Scientist: The target is the hydrogenase maturation factor HypA from Bacillota: MHELAIMQSVVNVCEREAKSRGFRRVESITLSVGAVSGIVPECLYDFFPTAAKGSVAEGARLVTHTIPASIDCPDCGYSGEISGTECPRCGGWGYKLRQGREFYIESLEVE

The starting nanobody, numbered sequentially along its chain, is: QVQLVESGGGLVQAGGSLRLSCAASGSIDSIIVMGWYRQAPGKQRELVAAIFDNGLTEYADSVKGRFTISRDNAKNTVYLQMNSLKPGDTAVYYCNLELFRGFSLEDYWGQGTQVTVSS

Colleague: All structures and outcomes here are computed predictions rather than measurements.

Scientist: Describe the predicted binding of the nanobody with Glu58Phe and Ser104Gly, taking the starting design as the reference.

Colleague: It is predicted to bind more weakly. In CDR2, Glu58 rests against target Met1, a contact Phe58 doesn't maintain. CDR3 position 104 grazes target Phe103 and Tyr104 either way, though glycine may loosen the loop.

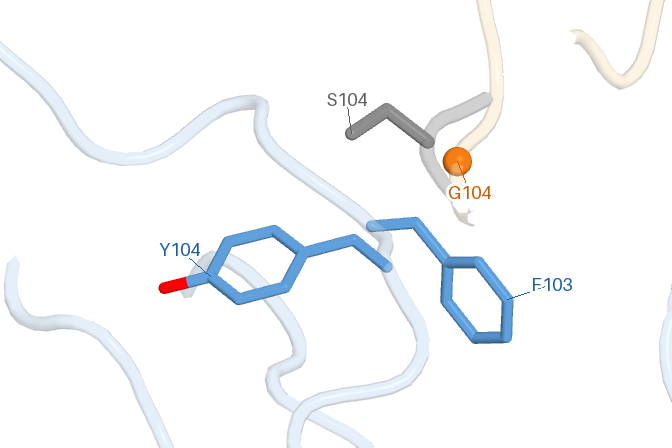
Ser104Gly beside target Phe103 and Tyr104, with the old side chain gray, the new one orange and target residues blue. Dashes in these pictures mark polar contacts in a single prediction; the text follows the consensus of the predictions, so the two can differ.

Scientist: Is the candidate with Ile32Phe and Phe103Gln a stronger predicted binder?

Colleague: No, far weaker, with no reliable placement on the target. In the reference, CDR1's Ile32 sits against target Ala5 and Ser9, while the nanobody's Phe103, in CDR3, lies on target Val13, Glu17 and Ile105. Crowding at 32 or a lost ring at 103 could be responsible.

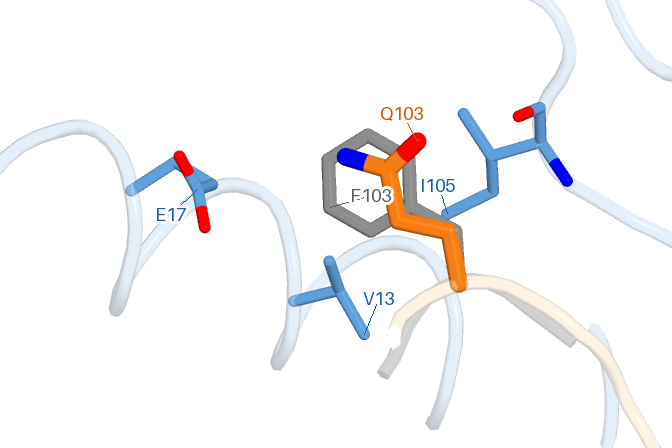
Phe103Gln with target Val13, Glu17 and Ile105.

Scientist: Do Ile32Thr and Phe100Tyr cost us any predicted binding?

Colleague: Yes, a great deal, and the binding position becomes uncertain. CDR3's Phe100 normally nestles against target Ser9, Val10 and Phe103. Both swaps add hydroxyls to largely nonpolar contacts, which may be costly without hydrogen-bond partners.

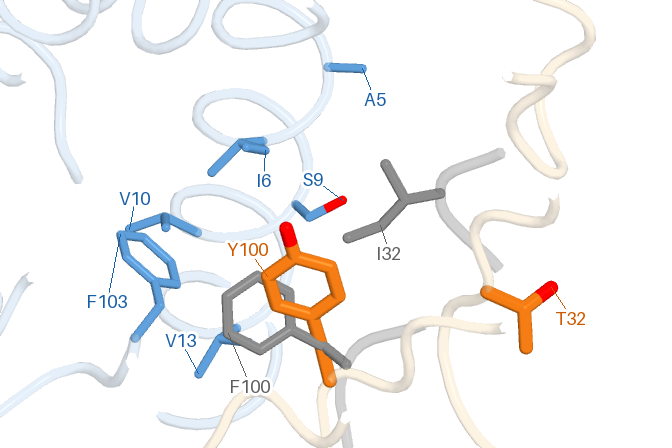
Phe100Tyr and Ile32Thr with target Ala5, Ser9, Val10 and Phe103.

Scientist: How does the candidate with Gly102Ala and Leu105Asn compare?

Colleague: It is predicted to bind much more weakly, without a trustworthy pose. In the reference's CDR3, Gly102 skims target Val13 and Arg16, and Leu105 meets target Phe103 through both packing and a backbone hydrogen bond. Asparagine gives up a hydrophobic side chain, and alanine may restrict the loop.

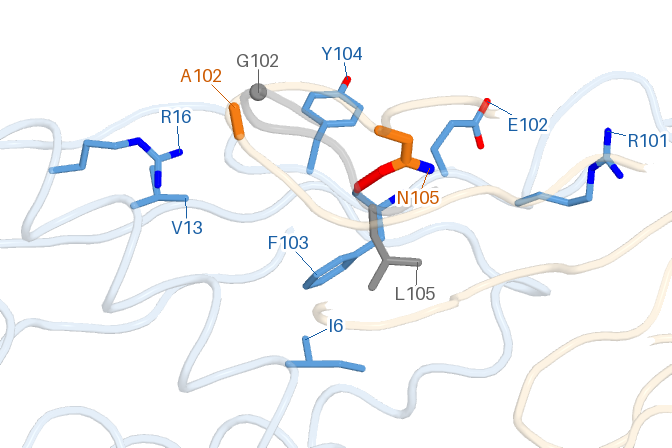
Leu105Asn and Gly102Ala with target Ile6, Val13, Arg16 and Phe103.

Scientist: Do Phe52Ile and Glu98Leu make a stronger predicted binder?

Colleague: No, about equivalent, so the reference stays. CDR2's Phe52 covers target Met1, His2 and Ala5, whereas isoleucine reaches only His2. In CDR3, Leu98 trades glutamate's hydrogen bond to target His2 for contact with target Ile6, and the nanobody's Val33 now meets His2. The new packing may offset the losses.

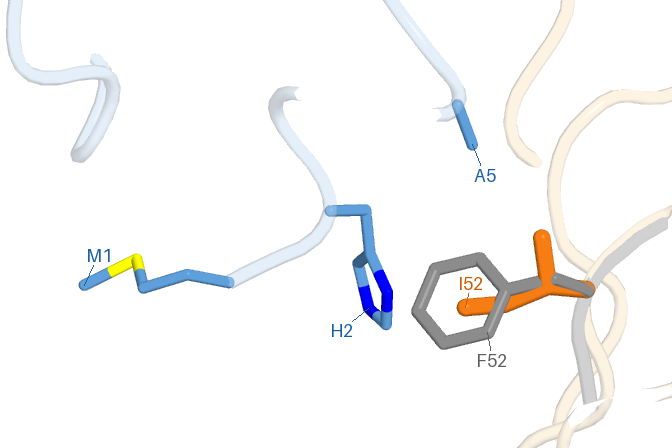
Phe52Ile with target Met1, His2 and Ala5.

Scientist: Is there a predicted cost to Ser30Asn with Phe52Tyr?

Colleague: No, predicted binding improves, and this becomes the reference. CDR1's Ser30 has no lasting contact, while Asn30 just reaches target Arg16. Tyr52 stays against target His2 and Ala5 but leaves Met1. These small shifts don't explain the gain or assign it to either swap.

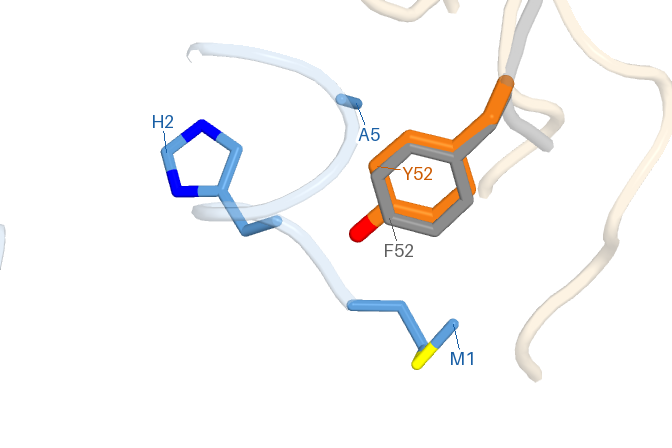
Phe52Tyr with target Met1, His2 and Ala5.

Scientist: Describe how Tyr52Phe with Phe103Thr compares with this new reference.

Colleague: Predicted binding is far weaker. Phe52 recovers target Met1. Thr103 keeps the backbone hydrogen bond and packing with target Ile105 but loses Val13 and Glu17, and the nanobody's Leu105 slips off target Ile6. Since Phe52 is tolerated in the starting design, the missing ring at 103 is the likelier cause.

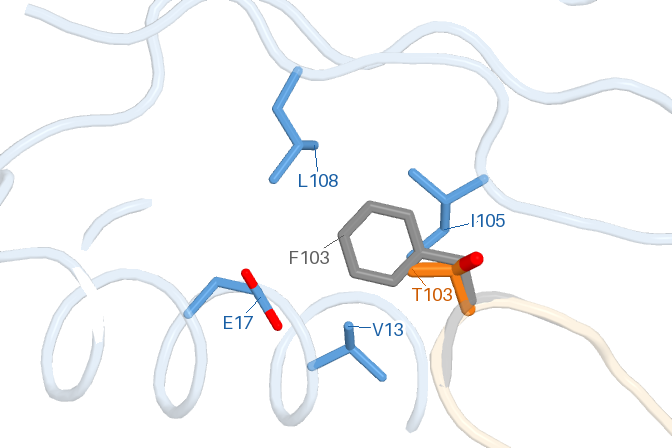
Phe103Thr with target Val13, Glu17, Ile105 and Leu108.

Scientist: Is the candidate with Ile31Leu and Tyr52Arg predicted to bind more strongly?

Colleague: No, more weakly. In CDR1, Leu31 loses isoleucine's faint touch on target Ser9. Arg52 lies against target Met1 and hydrogen-bonds to its backbone, but abandons His2 and Ala5, while the nanobody's Leu105 loses target Ile6. The new bond apparently doesn't repay the lost packing.

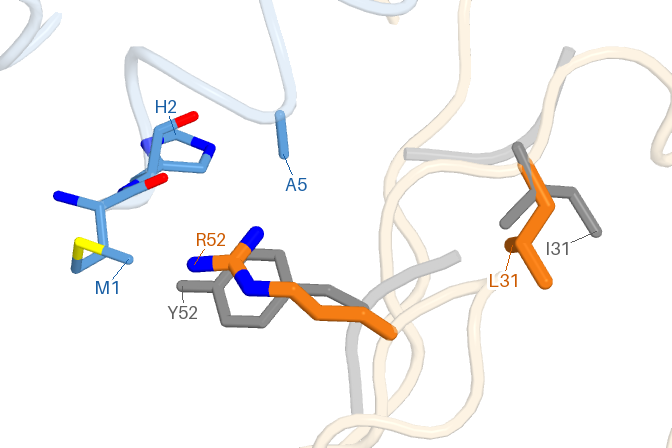
Tyr52Arg and Ile31Leu with target Met1, His2 and Ala5.

Scientist: Do Gly102Ile and Leu105Phe cost anything?

Colleague: Yes, predicted binding drops sharply, and no dependable pose emerges. The reference's Gly102 passes close to target Val13, and its Leu105 fits against target Ile6 and Phe103. Both swaps add bulk, and branched isoleucine may also resist a backbone shape that glycine allows.

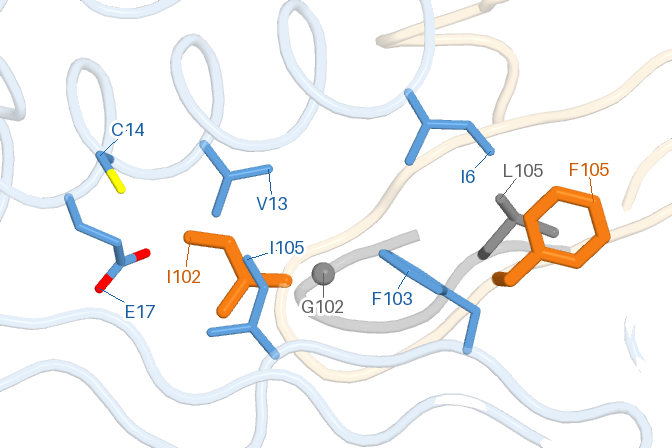
Leu105Phe and Gly102Ile laid onto the reference pose, with target Ile6, Val13, Glu17 and Phe103.

Scientist: How does the candidate with Tyr52Ser and Leu105Tyr bind?

Colleague: More weakly than the reference, by prediction. Ser52 only brushes target Met1 and Ala5, losing tyrosine's packing, and the nanobody's Phe100 loses target Ile105. Tyr105 preserves leucine's contacts with target Ile6 and Phe103, backbone bond included. A ring can therefore fit at 105, which casts suspicion on Ile102 in the previous candidate.

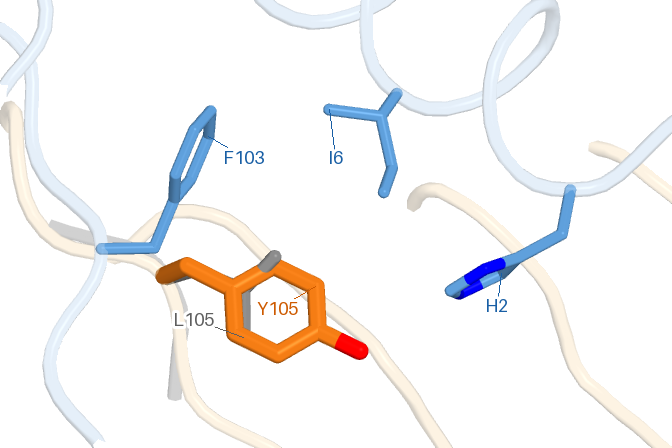
Leu105Tyr with target His2, Ile6 and Phe103.

Scientist: Do Glu98Asn and Gly102Tyr give a stronger predicted binder?

Colleague: No, a weaker one. The shorter Asn98 still hydrogen-bonds to target His2 but no longer packs against it. Tyr102 merely skims target Val13 and Arg16, so it may sacrifice glycine's flexibility for little extra contact.

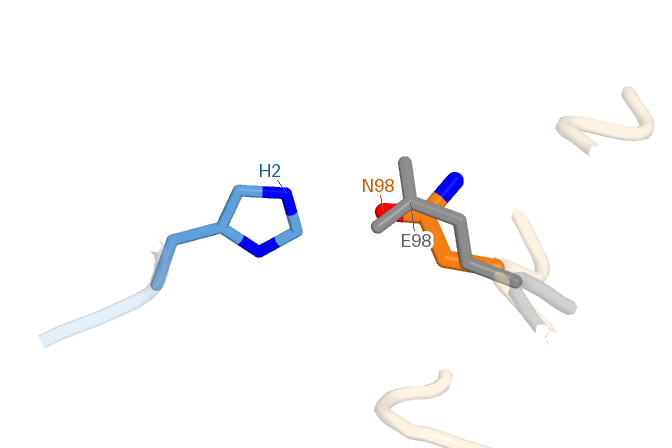
Glu98Asn with target His2.

Scientist: Do we lose predicted binding with Phe100His and Ser104Asp?

Colleague: Yes, heavily, and the complex can't be modelled with confidence. The reference's Phe100 sits among target Ser9, Val10, Val13, Phe103 and Ile105, a mostly greasy patch that probably suits polar histidine poorly. Asp104 also adds charge where serine lightly touches the target's strand.

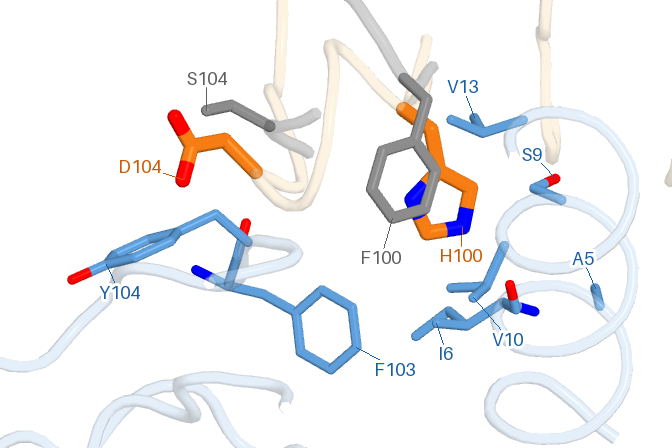
Phe100His and Ser104Asp laid onto the reference pose, with target Ser9, Val10, Val13, Phe103 and Tyr104.

Scientist: Describe the candidate with Asp29Asn and Phe103Tyr.

Colleague: It is predicted to bind about as the reference does, and isn't kept. Tyr103 retains the phenylalanine's contacts and adds a hydrogen bond to target Glu17. However, CDR1's Asn29 loses aspartate's light contact with target Arg16, and the nanobody's Leu105 leaves target Ile6. These effects may cancel.

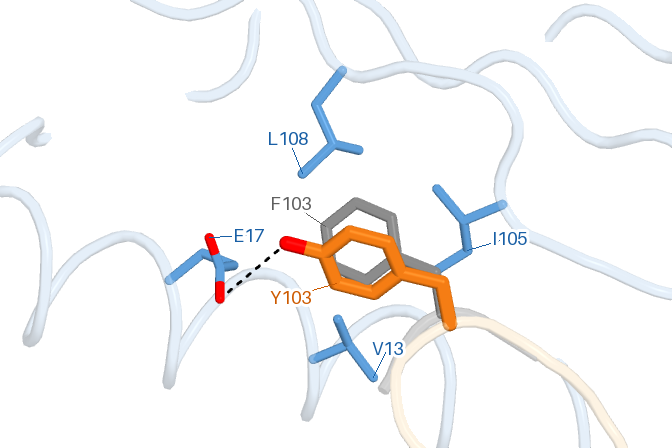
Phe103Tyr with target Val13, Glu17, Ile105 and Leu108.

Scientist: Is the candidate with Met34Arg and Phe103Trp a stronger predicted binder?

Colleague: Yes, stronger, and it becomes the reference. Trp103 keeps target Val13, Glu17 and Ile105, extends to Ser107 and Leu108, and hydrogen-bonds to Glu17. The nanobody's Asn30 also gains a hydrogen bond to target Asn12. CDR1 position 34 has no stable target contact either way, so the broad indole, bridging helix and strand, is the plausible contributor, though it isn't tried alone.

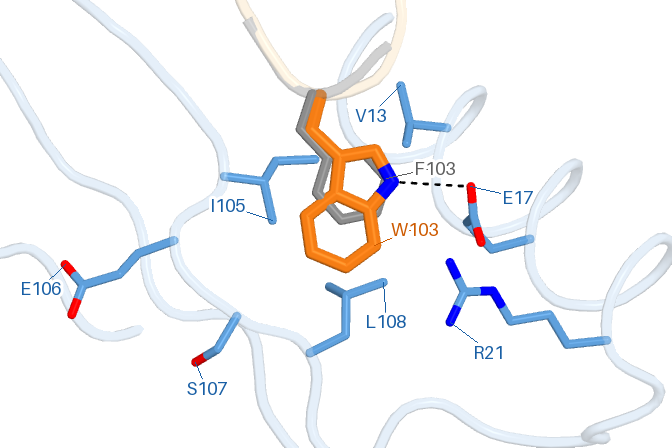
Phe103Trp with target Val13, Glu17, Ile105, Ser107 and Leu108.

Scientist: Do Gly102Tyr and Trp103Val cost us anything?

Colleague: Yes, predicted binding falls. Val103 holds only target Ile105, and Tyr102's glancing contacts along the helix seem a poor substitute for the indole. The nanobody's Tyr52 gains a hydrogen bond to the backbone of target His2, but its Asp29 loses a salt bridge to target Arg16 and its Asn30 releases target Ser9.

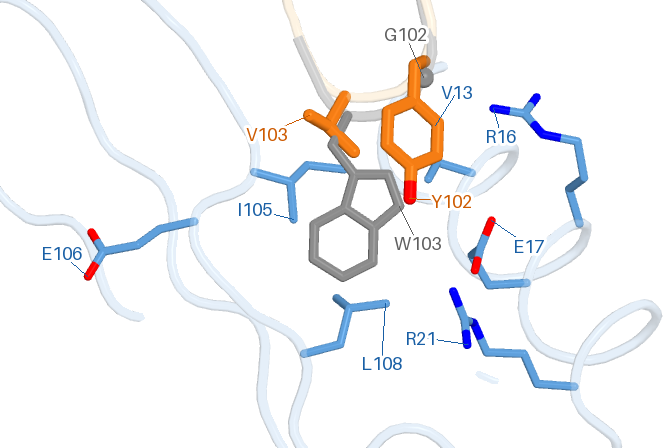
Trp103Val and Gly102Tyr with target Val13, Arg16, Glu17 and Ile105.

Scientist: How does Ile32Trp with Trp103Ser compare?

Colleague: Predicted binding is much weaker, with no convincing pose. The reference's Ile32 fits against target Ala5, Ile6 and Ser9, where tryptophan may be too large. Serine at 103 is probably too small to span helix and strand.

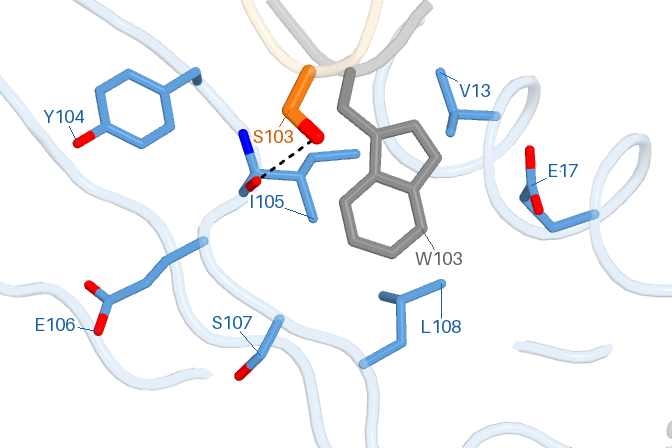
Trp103Ser with target Val13, Glu17, Ile105 and Leu108.

Scientist: Do Asp53Ser and Phe100Met make a stronger predicted binder?

Colleague: Yes, and both carry forward into the reference. CDR2's Ser53 lightly touches target Ala5 and Gln8, where aspartate has no consistent contact. Met100 keeps target Ser9, Val13, Phe103 and Ile105 but loses Val10, and the nanobody's Glu58 leaves target Met1. A flexible hydrophobic chain may fit better, or shedding the charge at 53 may help. The contacts don't settle it.

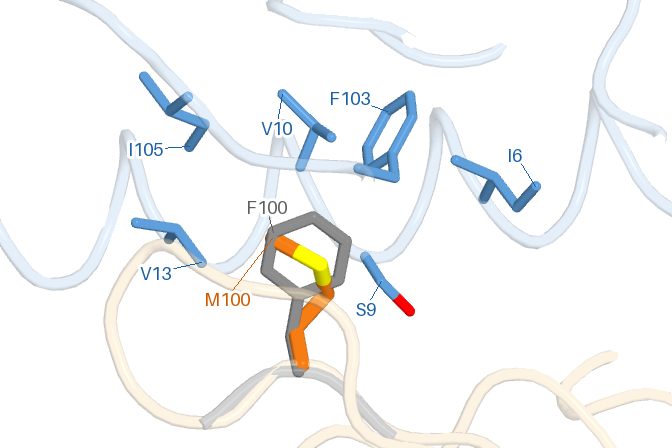
Phe100Met with target Ser9, Val10, Val13, Phe103 and Ile105.

Scientist: Is any binding lost with Tyr52Arg and Ser104Tyr?

Colleague: Yes, the prediction is weaker. In this reference Tyr52 covers target Met1, His2 and Ala5. Arginine retains only Met1, which the nanobody's Leu56 now loses. Tyr104 settles against the target's own Tyr104, firmer contact than serine makes, but apparently not enough to compensate.

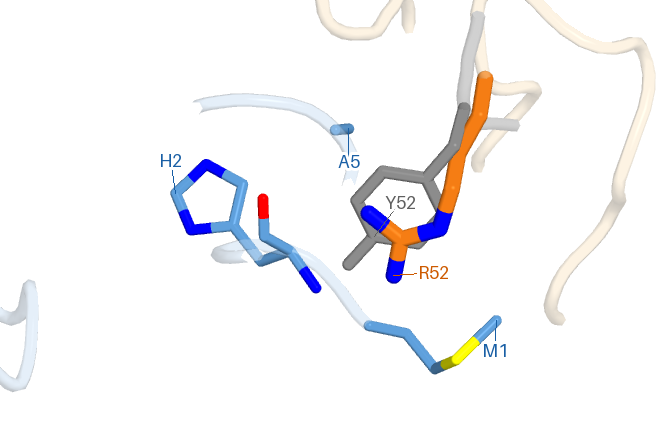
Tyr52Arg with target Met1, His2 and Ala5.

Scientist: Describe the candidate with Asp29Glu and Ser104Ile.

Colleague: It is predicted to bind about as the reference does, so the reference stands. Glu29 keeps the charge, yet the salt bridge to target Arg16 fades to a slight touch. Ile104 gains packing against target Tyr104, perhaps balancing that loss.

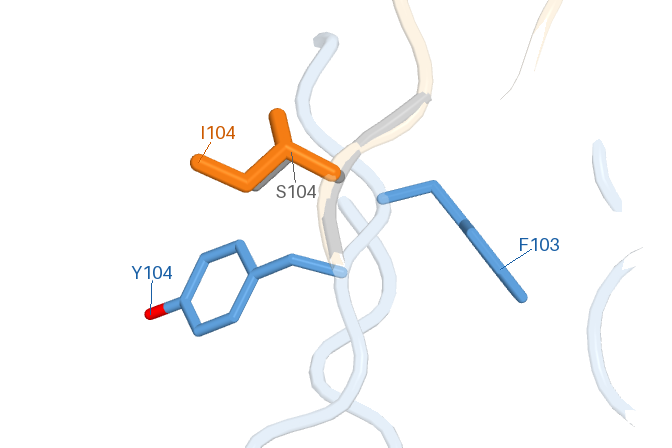
Ser104Ile with target Phe103 and Tyr104.

Scientist: Which design is best overall?

Colleague: The one carrying Ser30Asn, Met34Arg, Phe52Tyr, Asp53Ser, Phe100Met and Phe103Trp. It is predicted to bind far better than the starting design, with a confidently modelled interface: QVQLVESGGGLVQAGGSLRLSCAASGSIDNIIVRGWYRQAPGKQRELVAAIYSNGLTEYADSVKGRFTISRDNAKNTVYLQMNSLKPGDTAVYYCNLELMRGWSLEDYWGQGTQVTVSS

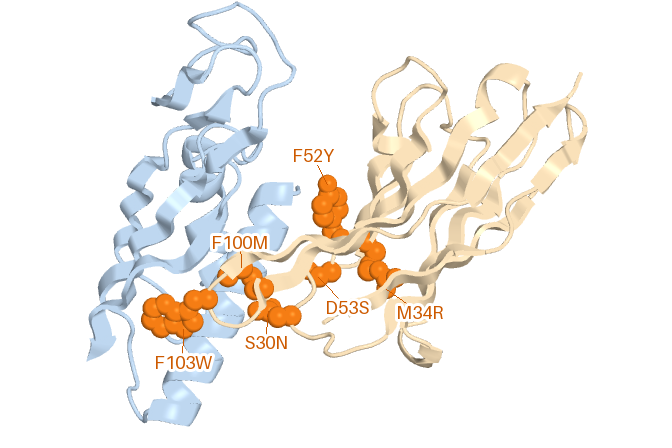
The whole final complex, with the target pale blue, the nanobody pale orange and side chains that differ from the start as orange spheres.

Scientist: What does this target want from a binder?

Colleague: The predictions favor hydrophobic coverage of its N-terminal helix and a nearby strand, with CDR3 positions 103 and 105 making backbone hydrogen bonds to target Ile105 and Phe103. Nanobody position 103 suits a large aromatic, particularly tryptophan, which also hydrogen-bonds to target Glu17. Position 100 suits methionine or phenylalanine, and 105 and 32 suit medium aliphatic side chains, leucine and isoleucine.

Around that core, they favor Tyr52 over target Met1, His2 and Ala5, with polar partners nearby: Asp29 for target Arg16, Asn30 for target Ser9 and Asn12, and Glu98 for target His2, though that bond appears replaceable.

Because the swaps come in pairs, individual blame is an inference. Still, the predictions argue against small or nonaromatic residues at 103, polar rings at 100, aromatics or threonine at 32, asparagine at 105, arginine or serine at 52, and replacing Gly102.